A binder for the polymerase beta nucleotidyltransferase domain-containing protein of Desulfosporosinus sp. I2 faced a chemically mixed site. Tyrosine rings and aliphatic side chains lay among arginines and beside the exposed backbone of a strand, so one surface had to bury nonpolar groups while satisfying charges and hydrogen bonds.

Target sequence: MLGQNNQISELEDIMVRNDLFKKFRLSKLGVFGSTARGEVSNDIDILIEDNVDYRSLSVFRAELNKLTNKRIDIVIARYANPIVLHRARKEIIYVTGH

Starting binder, an 88-residue helical miniprotein: SEEEEEEEEEKEIEAAADLAIEQAERIVDAAIEVGSEEAMEWAEKRLKEESRELYDMLKEGVSAEFIKEIRRRFKKVVDRFIRYWRSR

Here is the predicted structure of the unmutated complex.
């Protein structure tokens, strides 16, 4: 875990310690972009594969922003262009609460 | 109070509408990036669906002025898409 990406490990810890998977009915987070590539970034790009309404997701984004001190960019899989989604999934790292 | 509860609900709806409009912006950006006729047709369909979801969200006890502002913001995204499509 540490050898992969400290940012991913930190995100997983935040999600688990704060019980955010259960609170927001999320099974997993798809991390992509610079964070997934191991680059230092002030943004976290997250693909949401779960069917969660916009109200819940907006609260989740605000809470995660507060806990990580980073901008949270949410992409909802069911609304993403299939070609762009396919590219994102090639670099994606899934974070789960297990 | 009732006034404070209504203000909090409208703020929650605004944050949700912001996220929905961000997804609409991503739909247009993706269509432009891919650039094919298929991508344009996909984006048009998704924007219509996004508009419906946004409309449904806004009918849950928000002011007419708030609805007008959110619709104005969404229209800017649609107008950007239309301008791109016409320039092709």
């Amino acid at each position: 875990m540490l050898g992969q990406n400290n940012q991913i490990s930190e995100l997983e810890d935040i999600m688990v310690r704060n019980d955010l998977f259960k609170k927001f009915r999320l099974s997993k987070l798809g991390v992509f972009g610079s964070t997934a590539r191991g680059e230092v970034s002030n943004d976290i790009d997250i693909l949401i594969e779960d069917n969660v309404d916009y109200r819940s997701l907006s609260v989740f984004r605000a809470e995660l922003n507060k806990l990580t001190n980073k901008r949270i960019d949410i992409v909802i899989a069911r609304y993403a262009n299939p070609i762009v989604l396919h590219r994102a999934r090639k670099e994606i790292i899934y974070v789960t609460g297990h | 109070s009732e006034e404070e509860e209504e203000e909090e609900e409208e703020k929650e709806i605004e944050a949700a509408a912001d996220l929905a409009i961000e997804q609409a912006e991503r739909i247009v950006d993706a269509a432009i990036e891919v650039g094919s006729e298929e991508a344009m047709e996909w984006a048009e369909k998704r924007l219509k669906e996004e508009s419906r979801e946004l409309y449904d969200m806004l009918k849950e006890g928000v002011s007419a002025e708030f609805i007008k502002e959110i619709r104005r913001r969404f229209k800017k995204v649609v107008d950007r898409f239309i301008r791109y499509w016409r320039s092709r």

All structures were models, and all effects on binding were computed estimates, untested by experiment. The binder's first helix ran past the target's Tyr54, along the strand around Ile74 and on to Ile83, while its second helix faced Tyr54 and the stretch from Arg78 to Pro82. Each step altered the current lead, the best design up to that point.

The first step, Met57Arg, replaced a second-helix methionine that rested against the target's Tyr54. The substitution was predicted to leave a much weaker binder. No reliable binding geometry emerged, perhaps because a charged group was a poor substitute for a nonpolar cover on the ring.

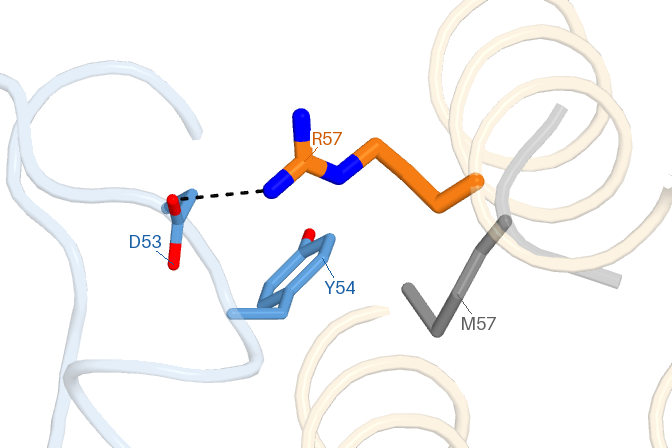
Met57Arg beside the target's Asp53 and Tyr54, with the old side chain in gray, the new one in orange and target residues in blue. Here and below, any dashes link polar atoms that lie close in one sampled model; the text goes by what most predictions agree on, which may be fewer bonds.

Ile27Pro changed a first-helix residue that only grazed the target's Tyr79. If tested, it was expected to come out ahead, and it became the current lead. Proline lightly touched Tyr79 and Asn81. The binder's Gln23 now packed on Tyr79, its Ala39 backbone hydrogen-bonded to Asn81, and its Trp42 bonded to the target's Ala80 backbone, although Glu50 stopped packing on Tyr54. Proline tends to bend helices, and may have reseated its neighbors.

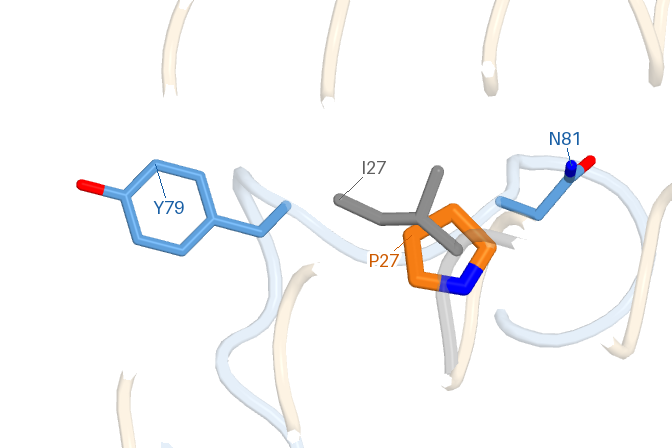
Ile27Pro near the target's Tyr79 and Asn81.

Ala20Val enlarged a first-helix residue lying against the target's Tyr54. On this prediction, binding would be far weaker. The complex could not be modeled with confidence. Valine branches close to the backbone, and probably could not turn its bulk away from the ring.

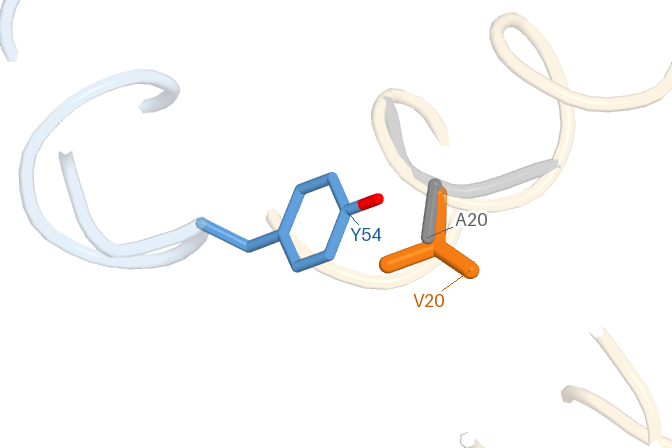
Ala20Val beside the target's Tyr54.

Glu50Gln neutralized a second-helix carboxylate that hydrogen-bonded to the target's Tyr54. The variant's predicted engagement with the target faded. Glutamine merely brushed Tyr54, and although the binder's Glu53 gained packing on Tyr79, the lost hydrogen bond was the likely cost.

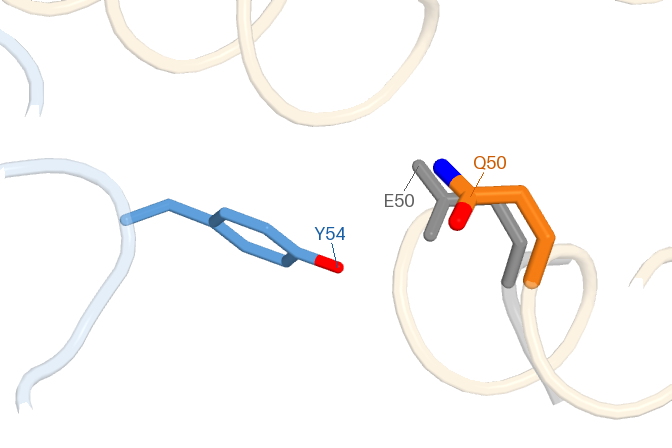
Glu50Gln beside the target's Tyr54.

One turn along, Glu53Asn shortened a residue that packed on the target's Tyr54 and hydrogen-bonded to both Tyr54 and Tyr79. The models indicated an about equally good binder, and the lead was unchanged. Asparagine kept only the packing. The bonds from the binder's Ala39 to Asn81 and Arg46 to Tyr54 also disappeared, but Glu50 settled back against Tyr54, possibly in compensation.

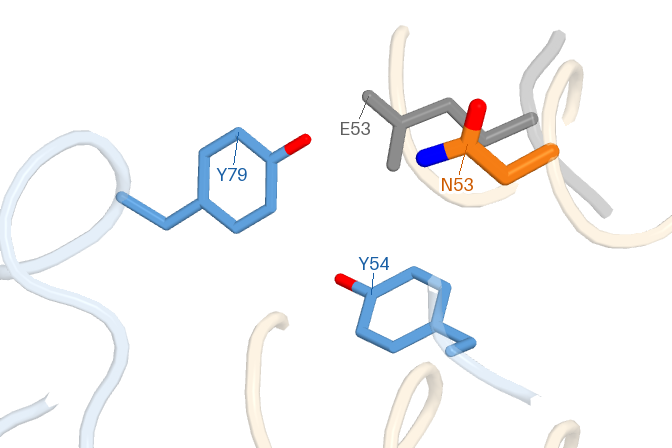
Glu53Asn with the target's Tyr54 and Tyr79.

Glu12Ala removed a first-helix side chain that formed a salt bridge with the target's Arg55 and packed on its Val59. In a test, it was expected to come out roughly level with the current lead, which stayed. Alanine made only glancing contact with Arg55 and Ser58, suggesting that this ion pair contributed little.

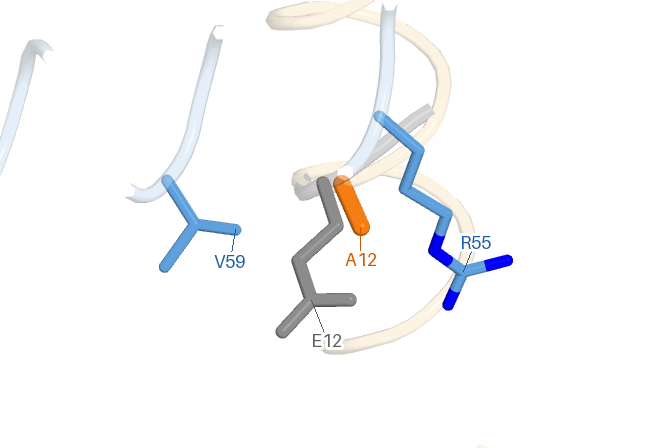
Glu12Ala near the target's Arg55 and Val59.

Arg26Asn altered a first-helix residue that hydrogen-bonded to the target's Ile74 backbone and lay along Val75. The calculation pointed to far weaker binding. No trustworthy complex was obtained. Asparagine can also donate hydrogen bonds, but was presumably too short to reach the strand.

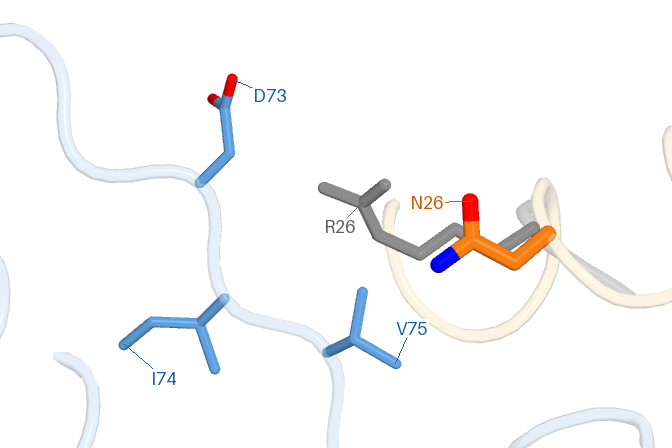
Arg26Asn opposite the target's Asp73, Ile74 and Val75.

Ala30Arg put a long, charged side chain where a first-helix methyl group met the target's Asn81. Modeled engagement fell sharply. The binder found no convincing placement, plausibly because arginine lacked room there.

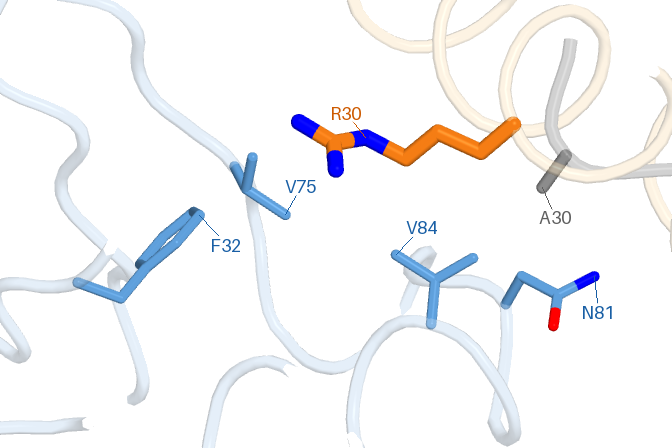
Ala30Arg among the target's Phe32, Val75, Asn81 and Val84.

The next step combined Ala15Val, Ala20Arg and Glu53Lys. Ala15 had skimmed the target's Ser58 and Arg61, Ala20 had packed on Tyr54, and Glu53 had bonded to both tyrosines. Together they were predicted to leave a much weaker binder. Its position was uncertain. Added positive charge near an arginine-rich surface and crowding at Tyr54 were both possible causes, but the substitutions could not be separated.

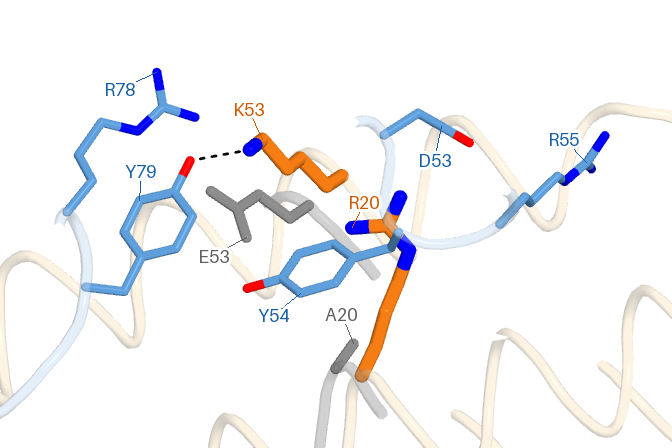
Glu53Lys and Ala20Arg near the target's Asp53, Tyr54, Arg55, Arg78 and Tyr79.

Glu12Leu offered a nonpolar replacement for the glutamate touching the target's Arg55 and Val59. It was expected to test about even with the current lead and was not kept. Leucine grazed Arg55, Ser58 and Val59, the binder's Glu60 paired with Arg55, and the Ala39 bond to Asn81 lapsed. Position 12 again appeared tolerant, perhaps because other glutamates could serve Arg55.

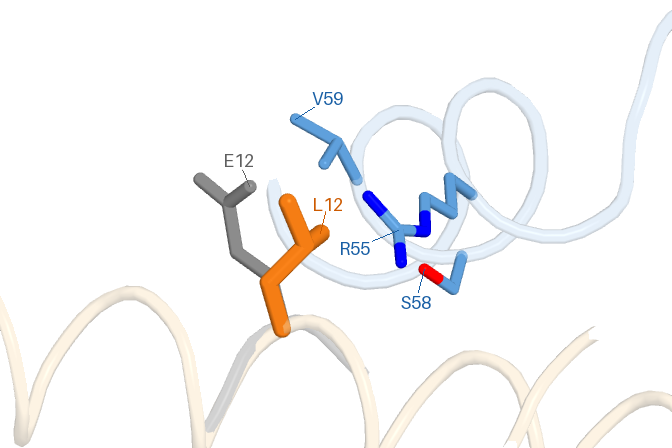
Glu12Leu near the target's Arg55, Ser58 and Val59.

Ala20Tyr placed an aromatic ring where alanine had packed on the target's Tyr54. By this estimate, binding would be weaker. The new ring did pack on Tyr54, and the binder's Glu53 gained packing on Tyr79, but Gln23 lost its contact with Tyr79 and Glu50 its bond to Tyr54. Tyrosine may have swung aside more readily than valine, yet still disturbed its neighbors.

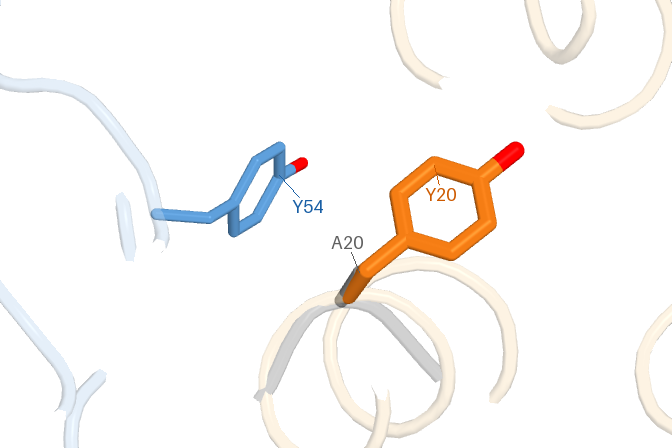
Ala20Tyr beside the target's Tyr54.

Ala15Tyr, Leu19Gln and Glu33Arg were made together along the first helix. Ala15 had lain lightly against the target's Ser58 and Arg61, Leu19 had nestled among Tyr54, Leu57, Ser58, Arg61 and Ile74, and Glu33 had paired with Arg87. Predicted engagement dropped steeply. No dependable complex formed in the models. A polar amide in a largely nonpolar pocket, a reversed charge or the added bulk could each have been responsible.

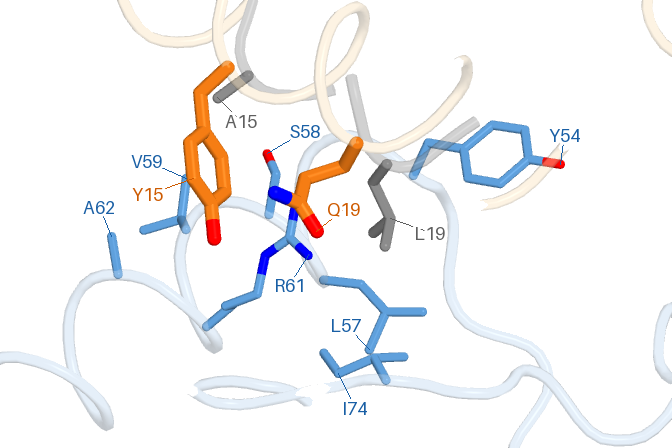
Leu19Gln and Ala15Tyr, laid onto the earlier design's pose, near the target's Tyr54, Leu57, Ser58, Arg61 and Ile74.

Ala30Ile, Arg46His and Glu60Tyr followed. Ala30 had touched the target's Asn81, Arg46 had bonded to Tyr54 and packed on Tyr79, and Glu60, in a loop, had no stable partner. The set left a much weaker binder by computation. Its placement was unresolved. Crowding at position 30 would have agreed with the arginine result, though the other substitutions might have contributed.

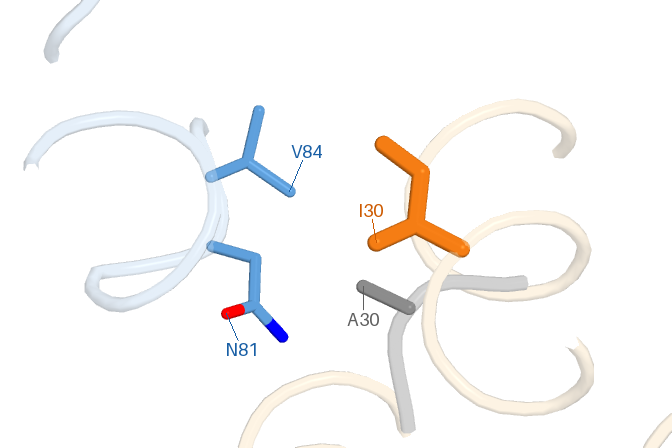
Ala30Ile near the target's Asn81 and Val84.

Val34Ile added a carbon to a first-helix residue packed on the target's Ile83. If tested, it was expected to come out far ahead, and it became the current lead. Isoleucine kept the same partner, while the binder's Glu50 regained packing on Tyr54 and Ala39 lost its bond to Asn81. A fuller hydrophobic fit was plausible, although the contacts alone did not explain so large a gain.

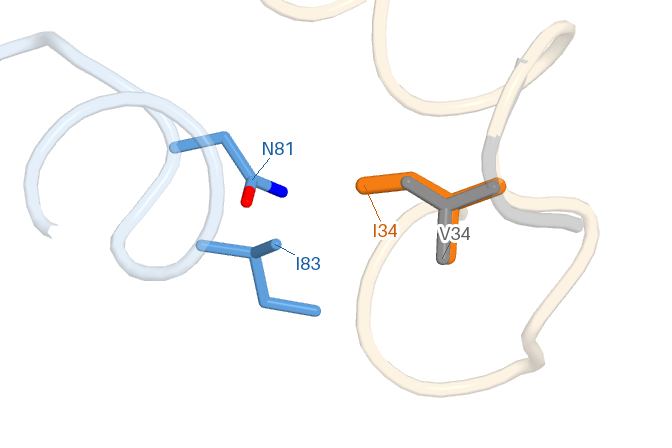
Val34Ile beside the target's Asn81 and Ile83.

Trp42Tyr came with Lys76Ser and Arg83Ser, both at third-helix positions without lasting target contact. The tryptophan, on the second helix, had bonded to the target's Tyr79 backbone and covered Ala80, Asn81 and Pro82. On this prediction, the trio would weaken binding. Tyrosine kept those contacts and added a bond to the Ala80 backbone and packing on Tyr79, so the contacts did not account for the decline. The smaller ring or a serine-destabilized helix might have mattered.

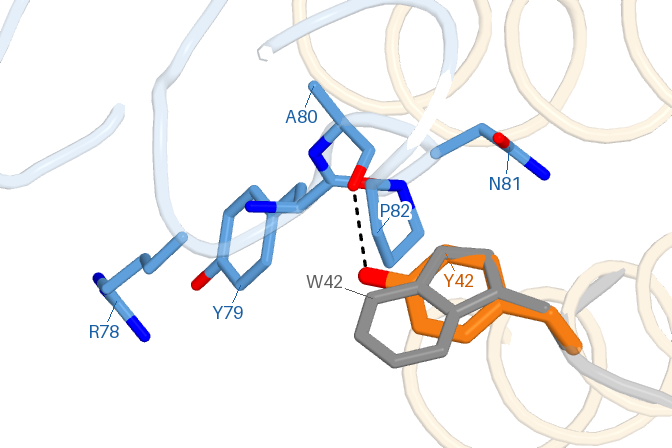
Trp42Tyr against the target's Arg78, Tyr79, Ala80, Asn81 and Pro82.

Glu50Gln and Glu53Asn then returned together, accompanied by Ile67Ala. Both glutamates had packed on the target's Tyr54, with Glu50 bonding to it and Glu53 to Tyr79; Ile67, in the third helix, had no regular partner on the target. Predicted engagement intensified, and all three were carried forward in the new lead. Gln50 now held the bond to Tyr54 and packed on both tyrosines, while Asn53 kept only its Tyr54 packing. Neither amide had helped alone in the earlier lead, so the gain may have depended on their pairing, on Ala67 or on the Ile34 background.

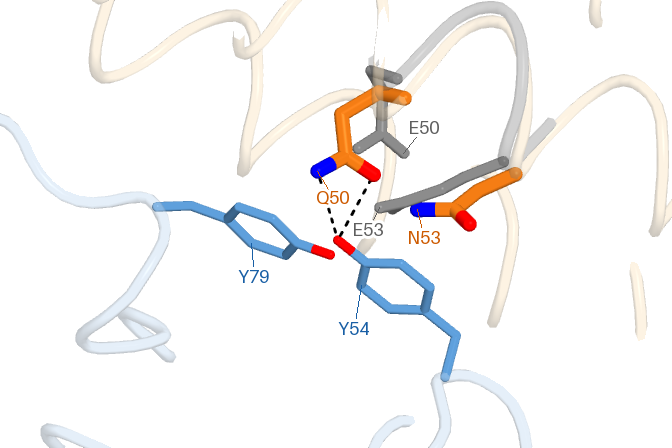
Glu50Gln and Glu53Asn with the target's Tyr54 and Tyr79.

Phe66Leu trimmed a third-helix residue that made no consistent contact with the target. It was predicted to leave a comparable binder, and the lead stood. Leucine likewise stayed clear of the interface, which probably explained the indifference, although the binder's Glu60 gained a salt bridge to Arg55.

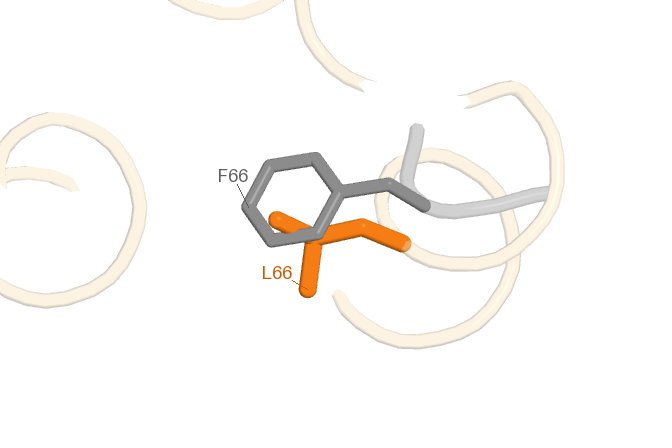
Phe66Leu, with no target residue close enough to be drawn.

Ala16Leu, Leu19Phe and Asn53Asp changed three residues that packed on the target's Tyr54. Ala16 had also touched Arg55, and Leu19 had met the target's Leu57, Ser58 and Ile74. The variant was expected to test far behind the current lead. Leu16 kept its partners and Phe19 additionally reached Arg61 and Ile76, but Asp53 lost contact. The binder's Gln23 gave up its Ile76 backbone bond and Tyr79 packing, and Trp42 its Tyr79 backbone bond. The larger side chains may have wedged the surfaces apart, though the aspartate could have shared the blame.

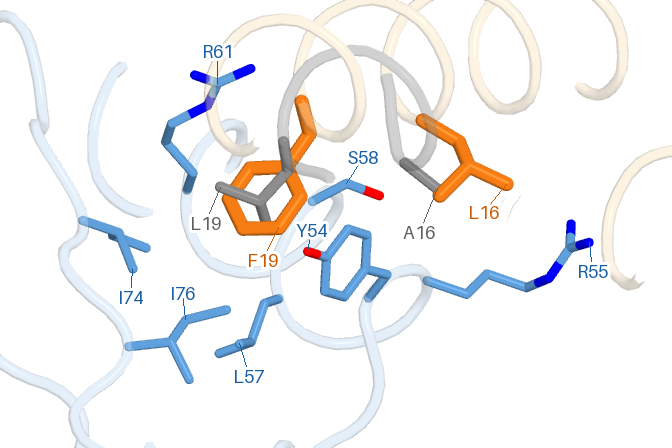
Leu19Phe and Ala16Leu among the target's Tyr54, Arg55, Leu57, Ser58, Arg61, Ile74 and Ile76.

Ala15Glu introduced a carboxylate where alanine had just reached the target's Ser58 and Arg61. The models suggested it would make binding weaker. Glutamate remained a marginal contact and formed no salt bridge. The binder's Glu49 paired with the target's Arg78, but its Arg46 approached that same positive charge, Trp42 lost its bonds to the target backbone, and Asn53 left Tyr54. A shift of the whole binder seemed the likely cause.

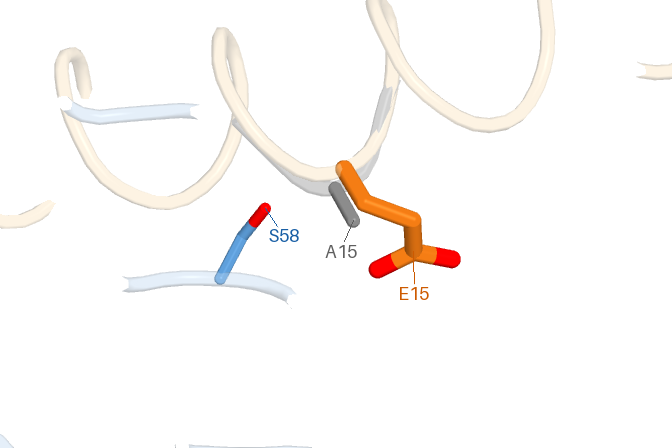
Ala15Glu beside the target's Ser58.

The best design overall carried Ile27Pro, Val34Ile, Glu50Gln, Glu53Asn and Ile67Ala. Its interface was modeled with confidence, and it was predicted to bind far better than the starting design.

Final binder: SEEEEEEEEEKEIEAAADLAIEQAERPVDAAIEIGSEEAMEWAEKRLKEQSRNLYDMLKEGVSAEFAKEIRRRFKKVVDRFIRYWRSR

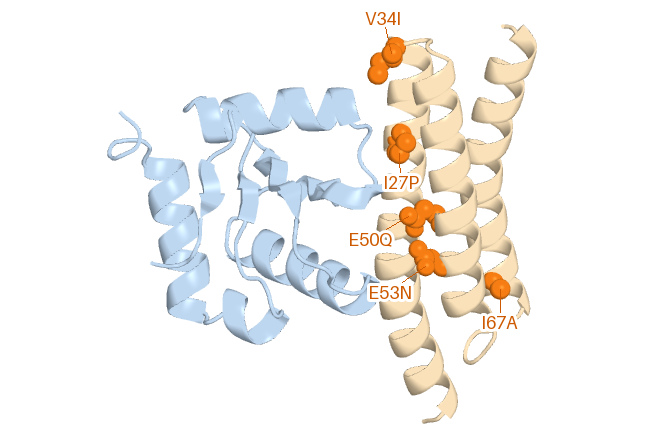
The final complex, with the target in pale blue, the binder in pale orange and the side chains that differ from the start as orange spheres.

The predictions favored a close enclosure of the target's Tyr54, built from the binder's small Ala16 and Ala20, nonpolar Leu19 and Met57, and the amides Gln50 and Asn53, which helped only as part of a combined change. Along the target's strand they favored side chains long enough to hydrogen-bond to its backbone, as Gln23 and Arg26 did. Toward the far end they preferred proline at 27, alanine at 30 and isoleucine at 34 against the target's Ile83, with Trp42 spanning the target's Tyr79 to Pro82.

The binder's Glu9, Glu12 and Glu22 met the target's Arg55 and Arg61, though the charge at 12 appeared dispensable. The models disfavored larger residues at binder positions 20 and 30, glutamate at 15, a short side chain at 26 and arginine at 57. Added contacts did not reliably improve predicted binding, and bulk was best avoided wherever it displaced hydrogen bonds to the target's backbone or to Tyr54.